Design review: a helical minibinder against a Bursaphelenchus WH1 domain-containing protein

This site on the Bursaphelenchus WH1 domain-containing protein mixes aliphatic and aromatic side chains with amides, charged groups and exposed backbone, spread across several strands, their adjoining loops and a helix. The chemical problem is to cover the nonpolar surface without taking water from polar groups and leaving them unpaired. All structures and binding effects described here are computed, and none is measured in a laboratory.

Target sequence: MIGAAQWPQHQGTIQAFAPNPRMNYQDSRRKVRPANSGSKLLTRPENELMFDVLGVDRVSLSAGVIQLLKSVRGQWQHQHVGVVSLIKDYQRKLYVLTLFDIYNGNQMWEQVLYRGFKAKTYQQCPKFLTFESDDSVYGLNFSDEEEAHEFKAHLEKRYEQEQKNSKCWLVM

Starting design, a minibinder of 67 residues: MKKSSKSSVAVRIYRALKDSILDLIESIIKSKKNKGKGDEEEIIFIKQLLLNAAKTLNRELEELEEQ

The binder lays two helices on the site. At the start, its first helix runs from the target's Tyr103 and Glu46, across Val65 and Val81, to the loop around Cys125. Its second helix covers the target's Tyr122, Phe128, Trp76 and His78. Mutations always refer to the binder, and each mutant is made from, and compared with, the best design so far.

1. I28V shortens a first-helix residue that has no steady contact with the target. Predicted binding is essentially unchanged, and the starting design stays. Val28 only grazes the target's Cys125, so the lost methyl group probably has little to do at this interface.

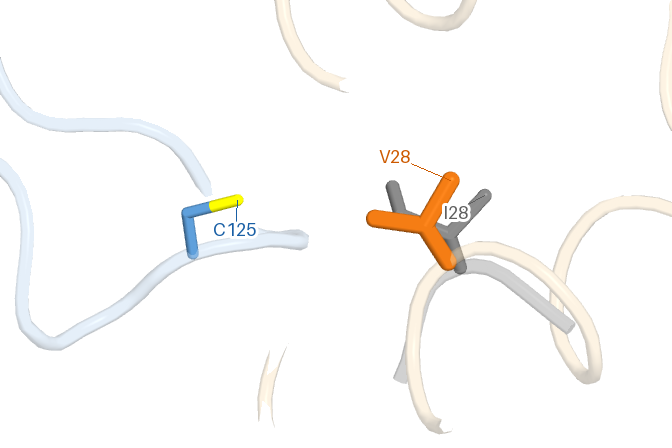
I28V beside the target's Cys125, with the old side chain in gray, the new one in orange and target residues in blue. Dashes in these pictures mark polar contacts in a single prediction; a bond that most other predictions lack is treated as absent in the text.

2. R12L+S20A+E60V replaces three polar residues. Binder Arg12 forms a salt bridge with target Glu46 and a hydrogen bond to the Leu41 backbone. Binder Ser20 rests against target Lys127 and Ser143 and bonds to the Phe142 backbone, while binder Glu60 brushes target His78. The mutant is predicted to bind more weakly and is dropped. It cannot be placed reliably on the target. Lost polar pairing is a plausible cause, but the three effects are not separated.

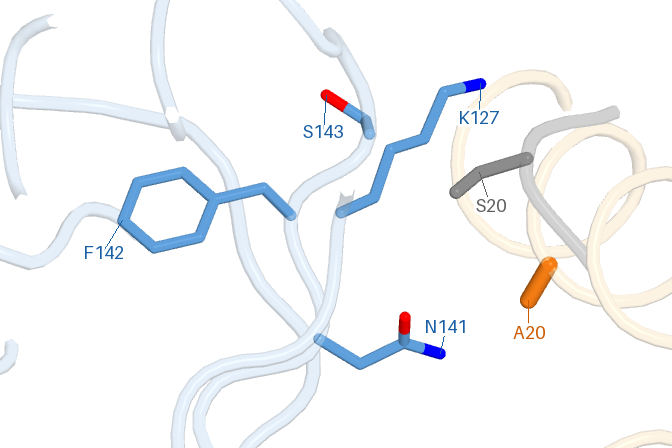
S20A with the target's Lys127, Asn141, Phe142 and Ser143.

3. Y14H+S20G+L57V changes Ser20 again, along with Tyr14, which lies against target Val81, and Leu57, which meets target Gln67. The combination is predicted to stabilize the complex and becomes the best design so far. His14 and Val57 keep those partners, and the Gly20 backbone hydrogen-bonds to target Lys127. Binder Val9, Ile13 and Leu24 gain contact with target Ile102, Val81 and Pro126, respectively. Meanwhile Ile13 leaves target Leu42 and Ile102, and Arg12 loses its backbone partner. Smaller side chains may let the first helix settle differently, though this mutant alone credits no single mutation.

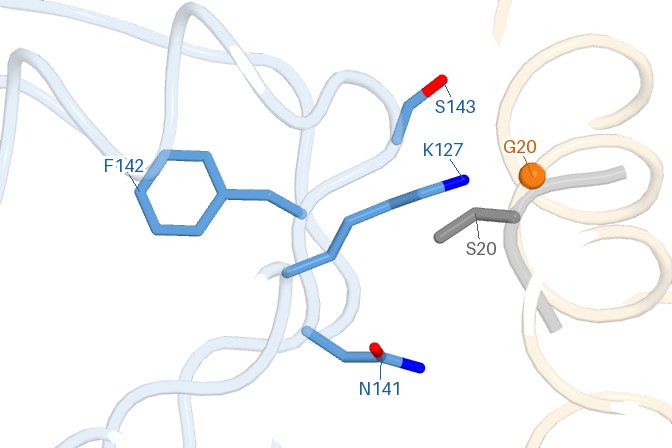
S20G with the target's Lys127, Asn141, Phe142 and Ser143.

4. L17N puts an amide in place of a leucine nestled among the target's Ile66, Gln67, Val81 and Ser143. The modelled interaction gets much weaker, so leucine stays. No dependable binding mode emerges. Asparagine is shorter and costly to remove from water, which probably makes it a poor filler for this partly nonpolar patch.

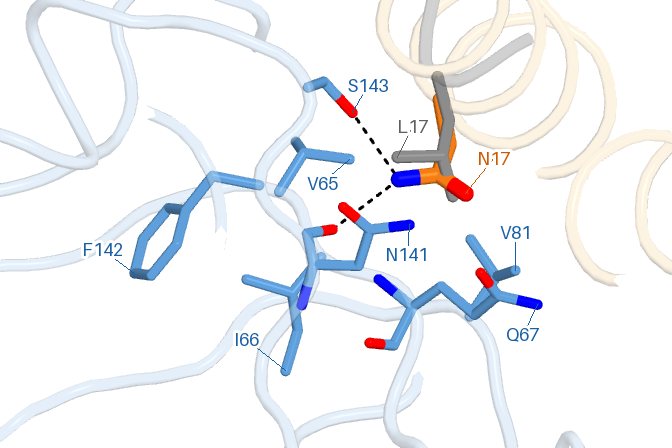
L17N among target residues including Val65, Ile66, Gln67 and Val81.

5. R12M removes the charge that pairs with the target's Glu46 while keeping a long, flexible side chain. It is predicted to impair binding severely and is rejected. The binder's placement becomes uncertain. Since this is the only mutation, it suggests that the charged guanidinium group matters and that chain length alone cannot replace it.

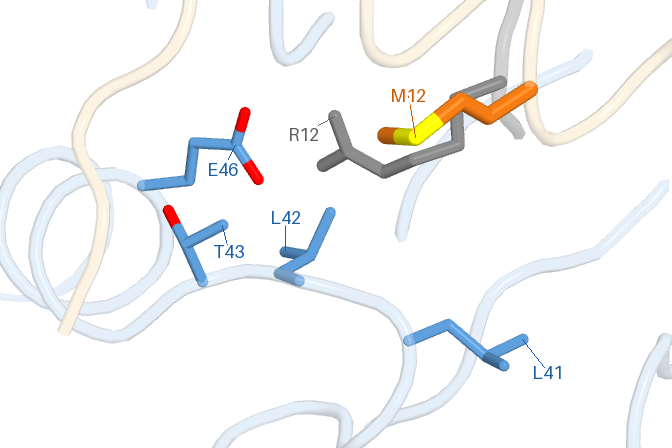
R12M laid onto the earlier design's pose, near the target's Leu41, Leu42, Thr43 and Glu46.

6. K2F+E42D+F45Y alters Lys2, which has no regular partner, Glu42, which skims target Tyr122, and Phe45, which leans on target Trp76. The mutant is about level by the score and is not kept. Tyr45 adds a hydrogen bond to Trp76, while Phe2 and Asp42 make no lasting contact. Binder Ile13 regains target Ile102, but binder Asn52 loses its bond to the Trp76 backbone. These gains and losses may cancel.

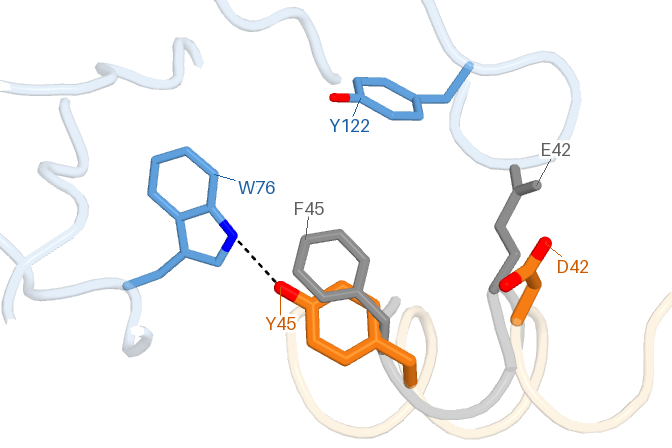
F45Y+E42D with the target's Trp76 and Tyr122.

7. T56K replaces a second-helix threonine that hydrogen-bonds to target Gln67 and sits against target His78. The mutation is predicted to destabilize the complex greatly, and threonine is retained. There is no trustworthy arrangement to inspect, but a long, charged lysine probably fits poorly where a compact side chain lies close to the strands.

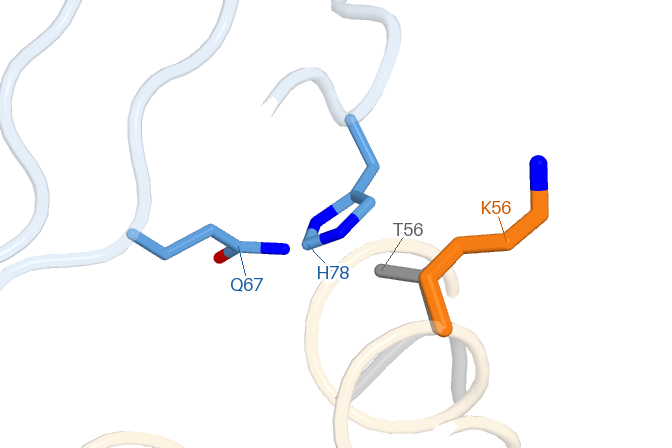
T56K beside the target's Gln67 and His78.

8. K6E+D23N+I28S changes Lys6 and Ile28, which lightly touch target Tyr103 and Gln124, respectively, and Asp23, which now has no steady partner. The mutant is predicted to bind far more weakly and is discarded. Its position on the target is unresolved, and the sparse earlier contacts do not explain so large a loss.

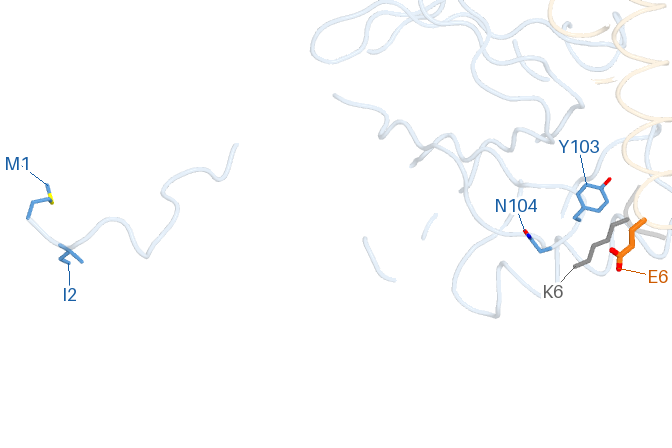
K6E with the target's Met1, Ile2, Tyr103 and Asn104.

9. N52Q lengthens the residue that hydrogen-bonds to the backbone of target Trp76. The modelled interaction is about as strong as before, and Asn52 stays. Gln52 loses the bond and makes only glancing contact with Trp76, suggesting that this hydrogen bond contributes little on balance.

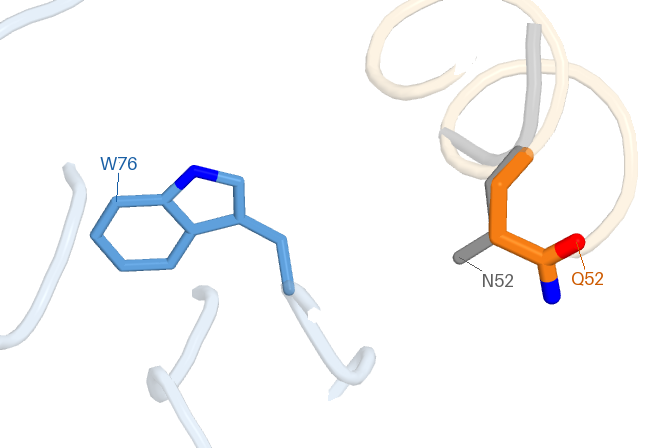
N52Q next to the target's Trp76.

10. K6V+L17Y+E60K alters Lys6, at the edge of target Tyr103, and Leu17, in the patch around target Ile66 and Val81. It also reverses the charge of Glu60, which now lies against target His78 and hydrogen-bonds to it. The mutant is far inferior by the score and is set aside. It yields no reliable complex. Crowding by tyrosine and loss of the His78 bond are both possible causes.

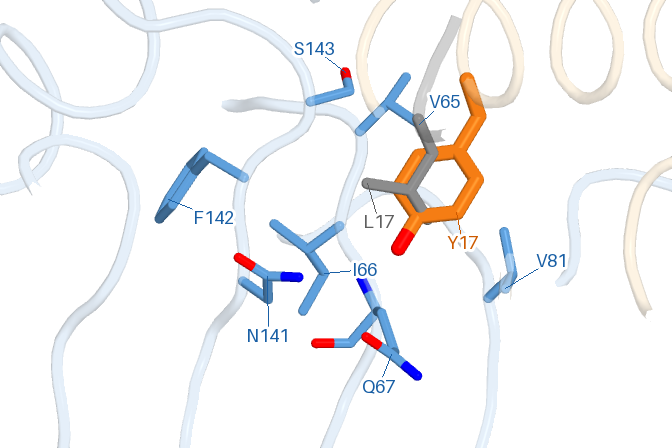
L17Y among target residues including Val65, Ile66, Val81 and Ser143.

11. E60H changes only the glutamate that bonds to target His78. Predicted binding is greatly impaired, so Glu60 remains. The new contacts cannot be assigned with confidence. Histidine is shorter and lacks the negative charge, so a carboxylate is probably the better partner for the target's imidazole ring.

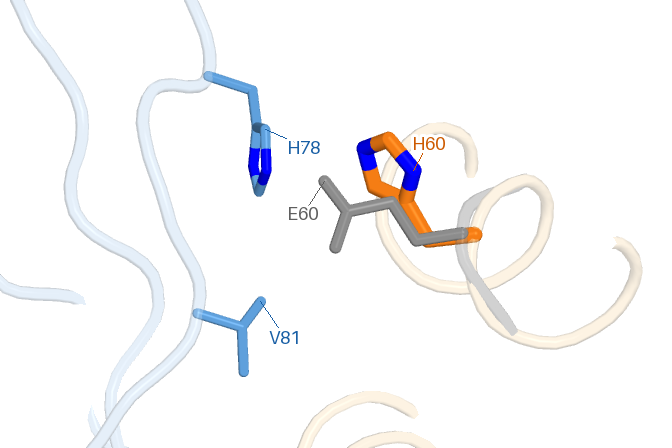
E60H with the target's His78 and Val81.

12. H14Y restores the starting residue where histidine rests on target Val81. The modelled interaction gets weaker, and His14 is kept. Tyr14 still touches Val81, but binder Ile13 shifts from Val81 back to target Leu42 and Ile102. Binder Val9 loses Ile102, and binder Leu17 loses target Gln67. This reversal supports a share for His14 in the gain of mutant 3, perhaps because its smaller ring lets the neighbours sit better.

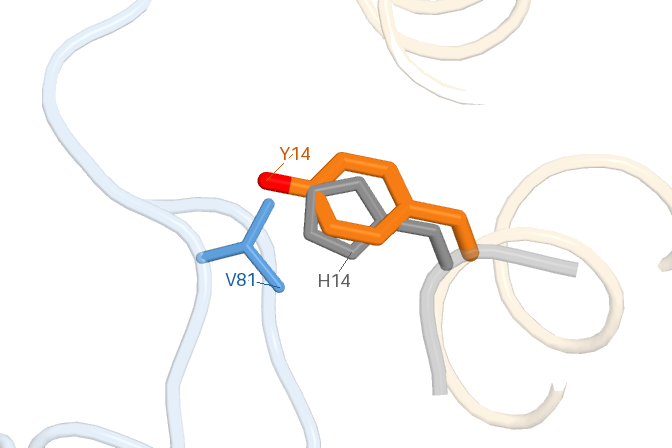
H14Y against the target's Val81.

13. V9R+L17Q+T56A replaces Val9, which touches target Glu46 and Ile102, Leu17 in its patch around target Val81, and Thr56, the partner of target Gln67 and His78. The mutant is predicted to bind more weakly and is not adopted. Arg9 forms a salt bridge with Glu46 and bonds to the Ile102 backbone. Gln17 keeps leucine's contacts and adds bonds to the backbone of target Asn141 and Ser143. Ala56 keeps only His78, binder Asn52 loses its bond, and binder Arg12 and Ile13 return to their starting contacts. The new polar bonds may not repay the cost of shedding water, although no one mutation can be blamed.

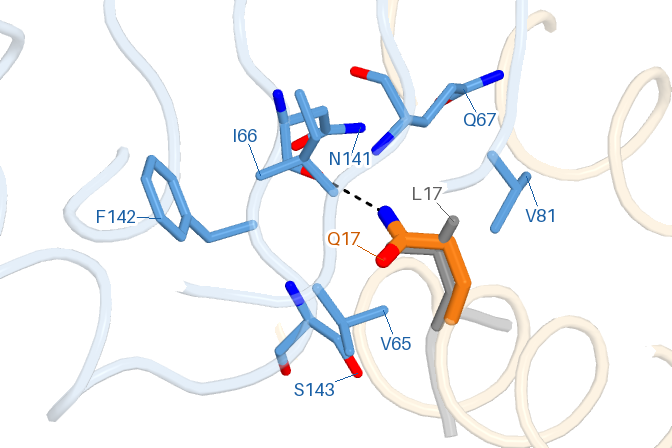
L17Q among target residues including Ile66, Gln67, Val81, Asn141 and Ser143.

14. I21T introduces a hydroxyl where isoleucine only just reaches the target's Gln67 and Asn141. It is predicted to improve binding, giving a new best design so far. Thr21 hydrogen-bonds to Asn141. Threonine keeps the branched shape and probably suits these amide neighbours better than a pure hydrocarbon does.

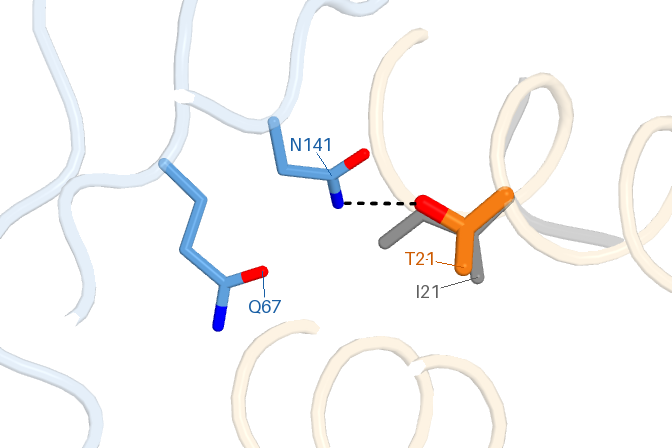
I21T with the target's Gln67 and Asn141.

15. A10R+A16L+L17K changes Ala10, which has no persistent contact, Ala16, which grazes target Leu41 and Ser143, and Leu17, whose partners now also include target Val65. The set is predicted to destabilize the complex severely and is dropped. No credible docking results. Burying a lysine charge at position 17 is a likely penalty, but the two enlarged side chains may also contribute.

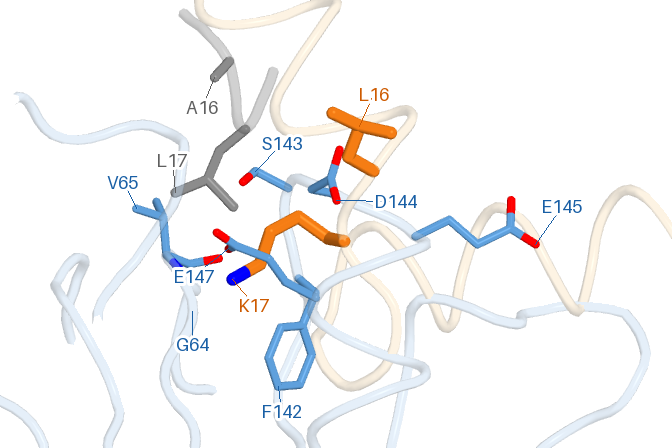
L17K+A16L laid onto the earlier design's pose, near target residues including Val65, Phe142 and Ser143.

16. I46L moves the branch point of a second-helix side chain that contacts target Cys125. The mutant is predicted to bind more tightly and is carried forward as the best design so far. Leu46 keeps Cys125 and also reaches target Tyr122. With size and polarity nearly unchanged, a closer match of shape is the likely reason.

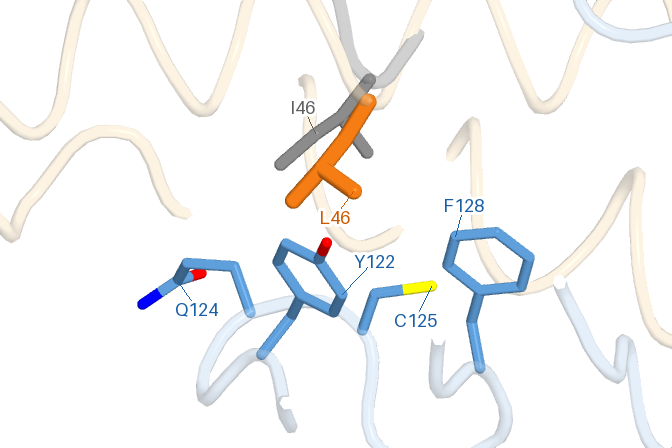
I46L with the target's Tyr122, Gln124, Cys125 and Phe128.

17. I13L makes the same exchange in the first helix, where isoleucine meets target Val65, Val81 and Ile102. Predicted binding hardly moves, and Ile13 stays. Leu13 trades Val81 for target Leu42, while binder Leu24 and Ile28 lose contact with target Lys127 and Gln124, respectively. This nonpolar patch seems broad enough for either isomer.

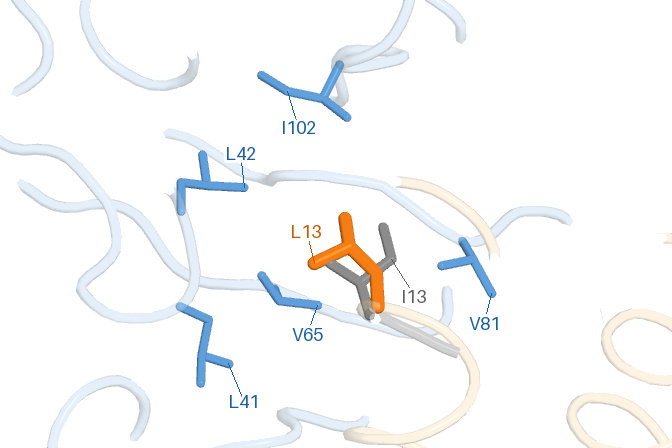
I13L with the target's Leu41, Leu42, Val65, Val81 and Ile102.

18. I13L+A16F+A53G combines that exchange with changes to Ala16, which brushes target Ser143, and Ala53, whose backbone bonds to target Gln67. By the score the mutant is far inferior, and it is rejected. Phe16 reaches target Leu41 and Gly53 keeps the bond, but Leu13 holds only target Val65. Binder Ile28 loses target Gln124, and binder Glu42 and Leu46 lose target Tyr122. Since I13L alone is neutral, the phenyl ring may be displacing the binder, or glycine may be loosening the second helix.

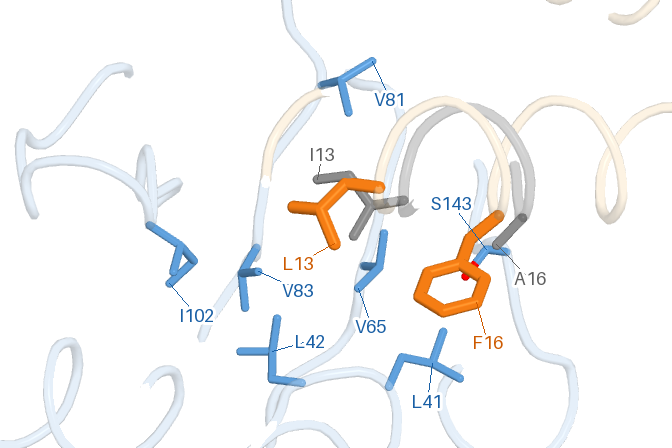
I13L+A16F among target residues including Leu41, Val65, Ile102 and Ser143.

19. R12M+E42Q+L50D changes Arg12, paired with target Glu46, Glu42, resting on target Tyr122, and Leu50, against target Cys125. The modelled interaction gets much weaker, and the mutant is not kept. Its binding geometry is uncertain. R12M already causes a large loss in mutant 5 and could suffice here, so the other two mutations cannot be judged.

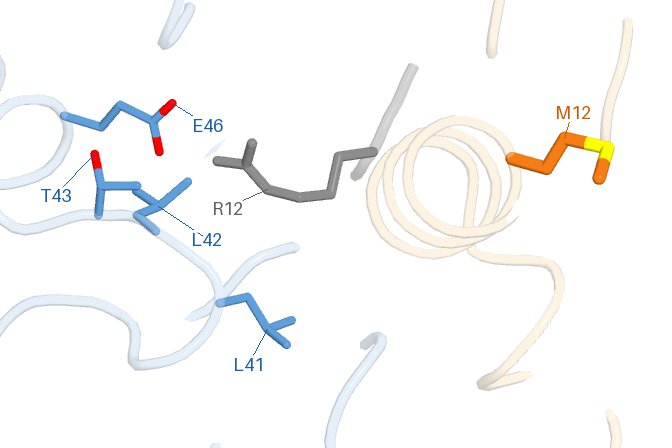
R12M laid onto the earlier design's pose, beside the target's Leu41, Leu42, Thr43 and Glu46.

The best design overall is mutant 16, which carries Y14H+S20G+I21T+I46L+L57V. It is predicted to bind far more tightly than the starting design, and its interface is modelled with confidence.

Final sequence: MKKSSKSSVAVRIHRALKDGTLDLIESIIKSKKNKGKGDEEEIIFLKQLLLNAAKTVNRELEELEEQ

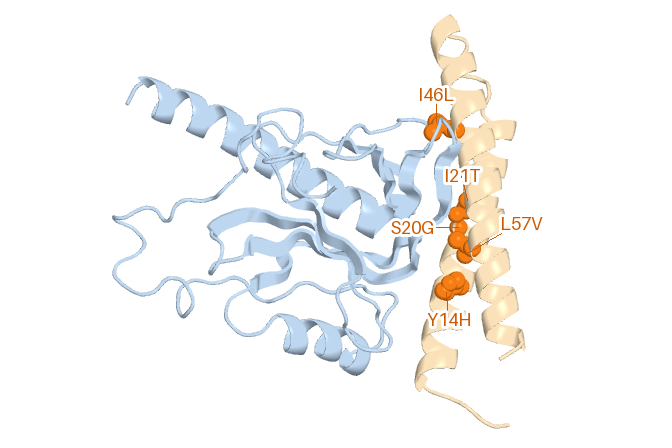
The whole final complex, with the target in pale blue, the binder in pale orange and side chains that differ from the start as orange spheres.

For this target, the predictions favor aliphatic packing flanked by well-matched polar groups. On the binder's first helix, they favor leucine at 17 over target Val65, Ile66 and Val81, isoleucine or leucine at 13, and arginine at 12 to pair with target Glu46. Histidine is preferred to tyrosine at 14, and threonine at 21 supplies a hydroxyl for target Asn141. Glycine at 20, like valine at 57, is supported only as part of a combination.

On the second helix, the predictions favor leucine at 46 against target Tyr122 and Cys125, compact threonine at 56 for target Gln67, and glutamate at 60 for target His78. An aromatic ring at binder position 45 covers target Trp76. Binder Leu24, Leu49 and Leu50 add nonpolar contact, though none is tested alone, and positions 28 and 52 accept conservative changes.

The clearest things to avoid, by these predictions, are removing the charge at binder position 12 and placing asparagine at 17, lysine at 56 or histidine at 60. Other polar or bulky residues at 17, large side chains at 16 and glycine at 53 are suspect, but appear only in combinations. Extra hydrogen bonds do not by themselves ensure tighter predicted binding, and the favored changes all keep a side chain the same size or make it smaller.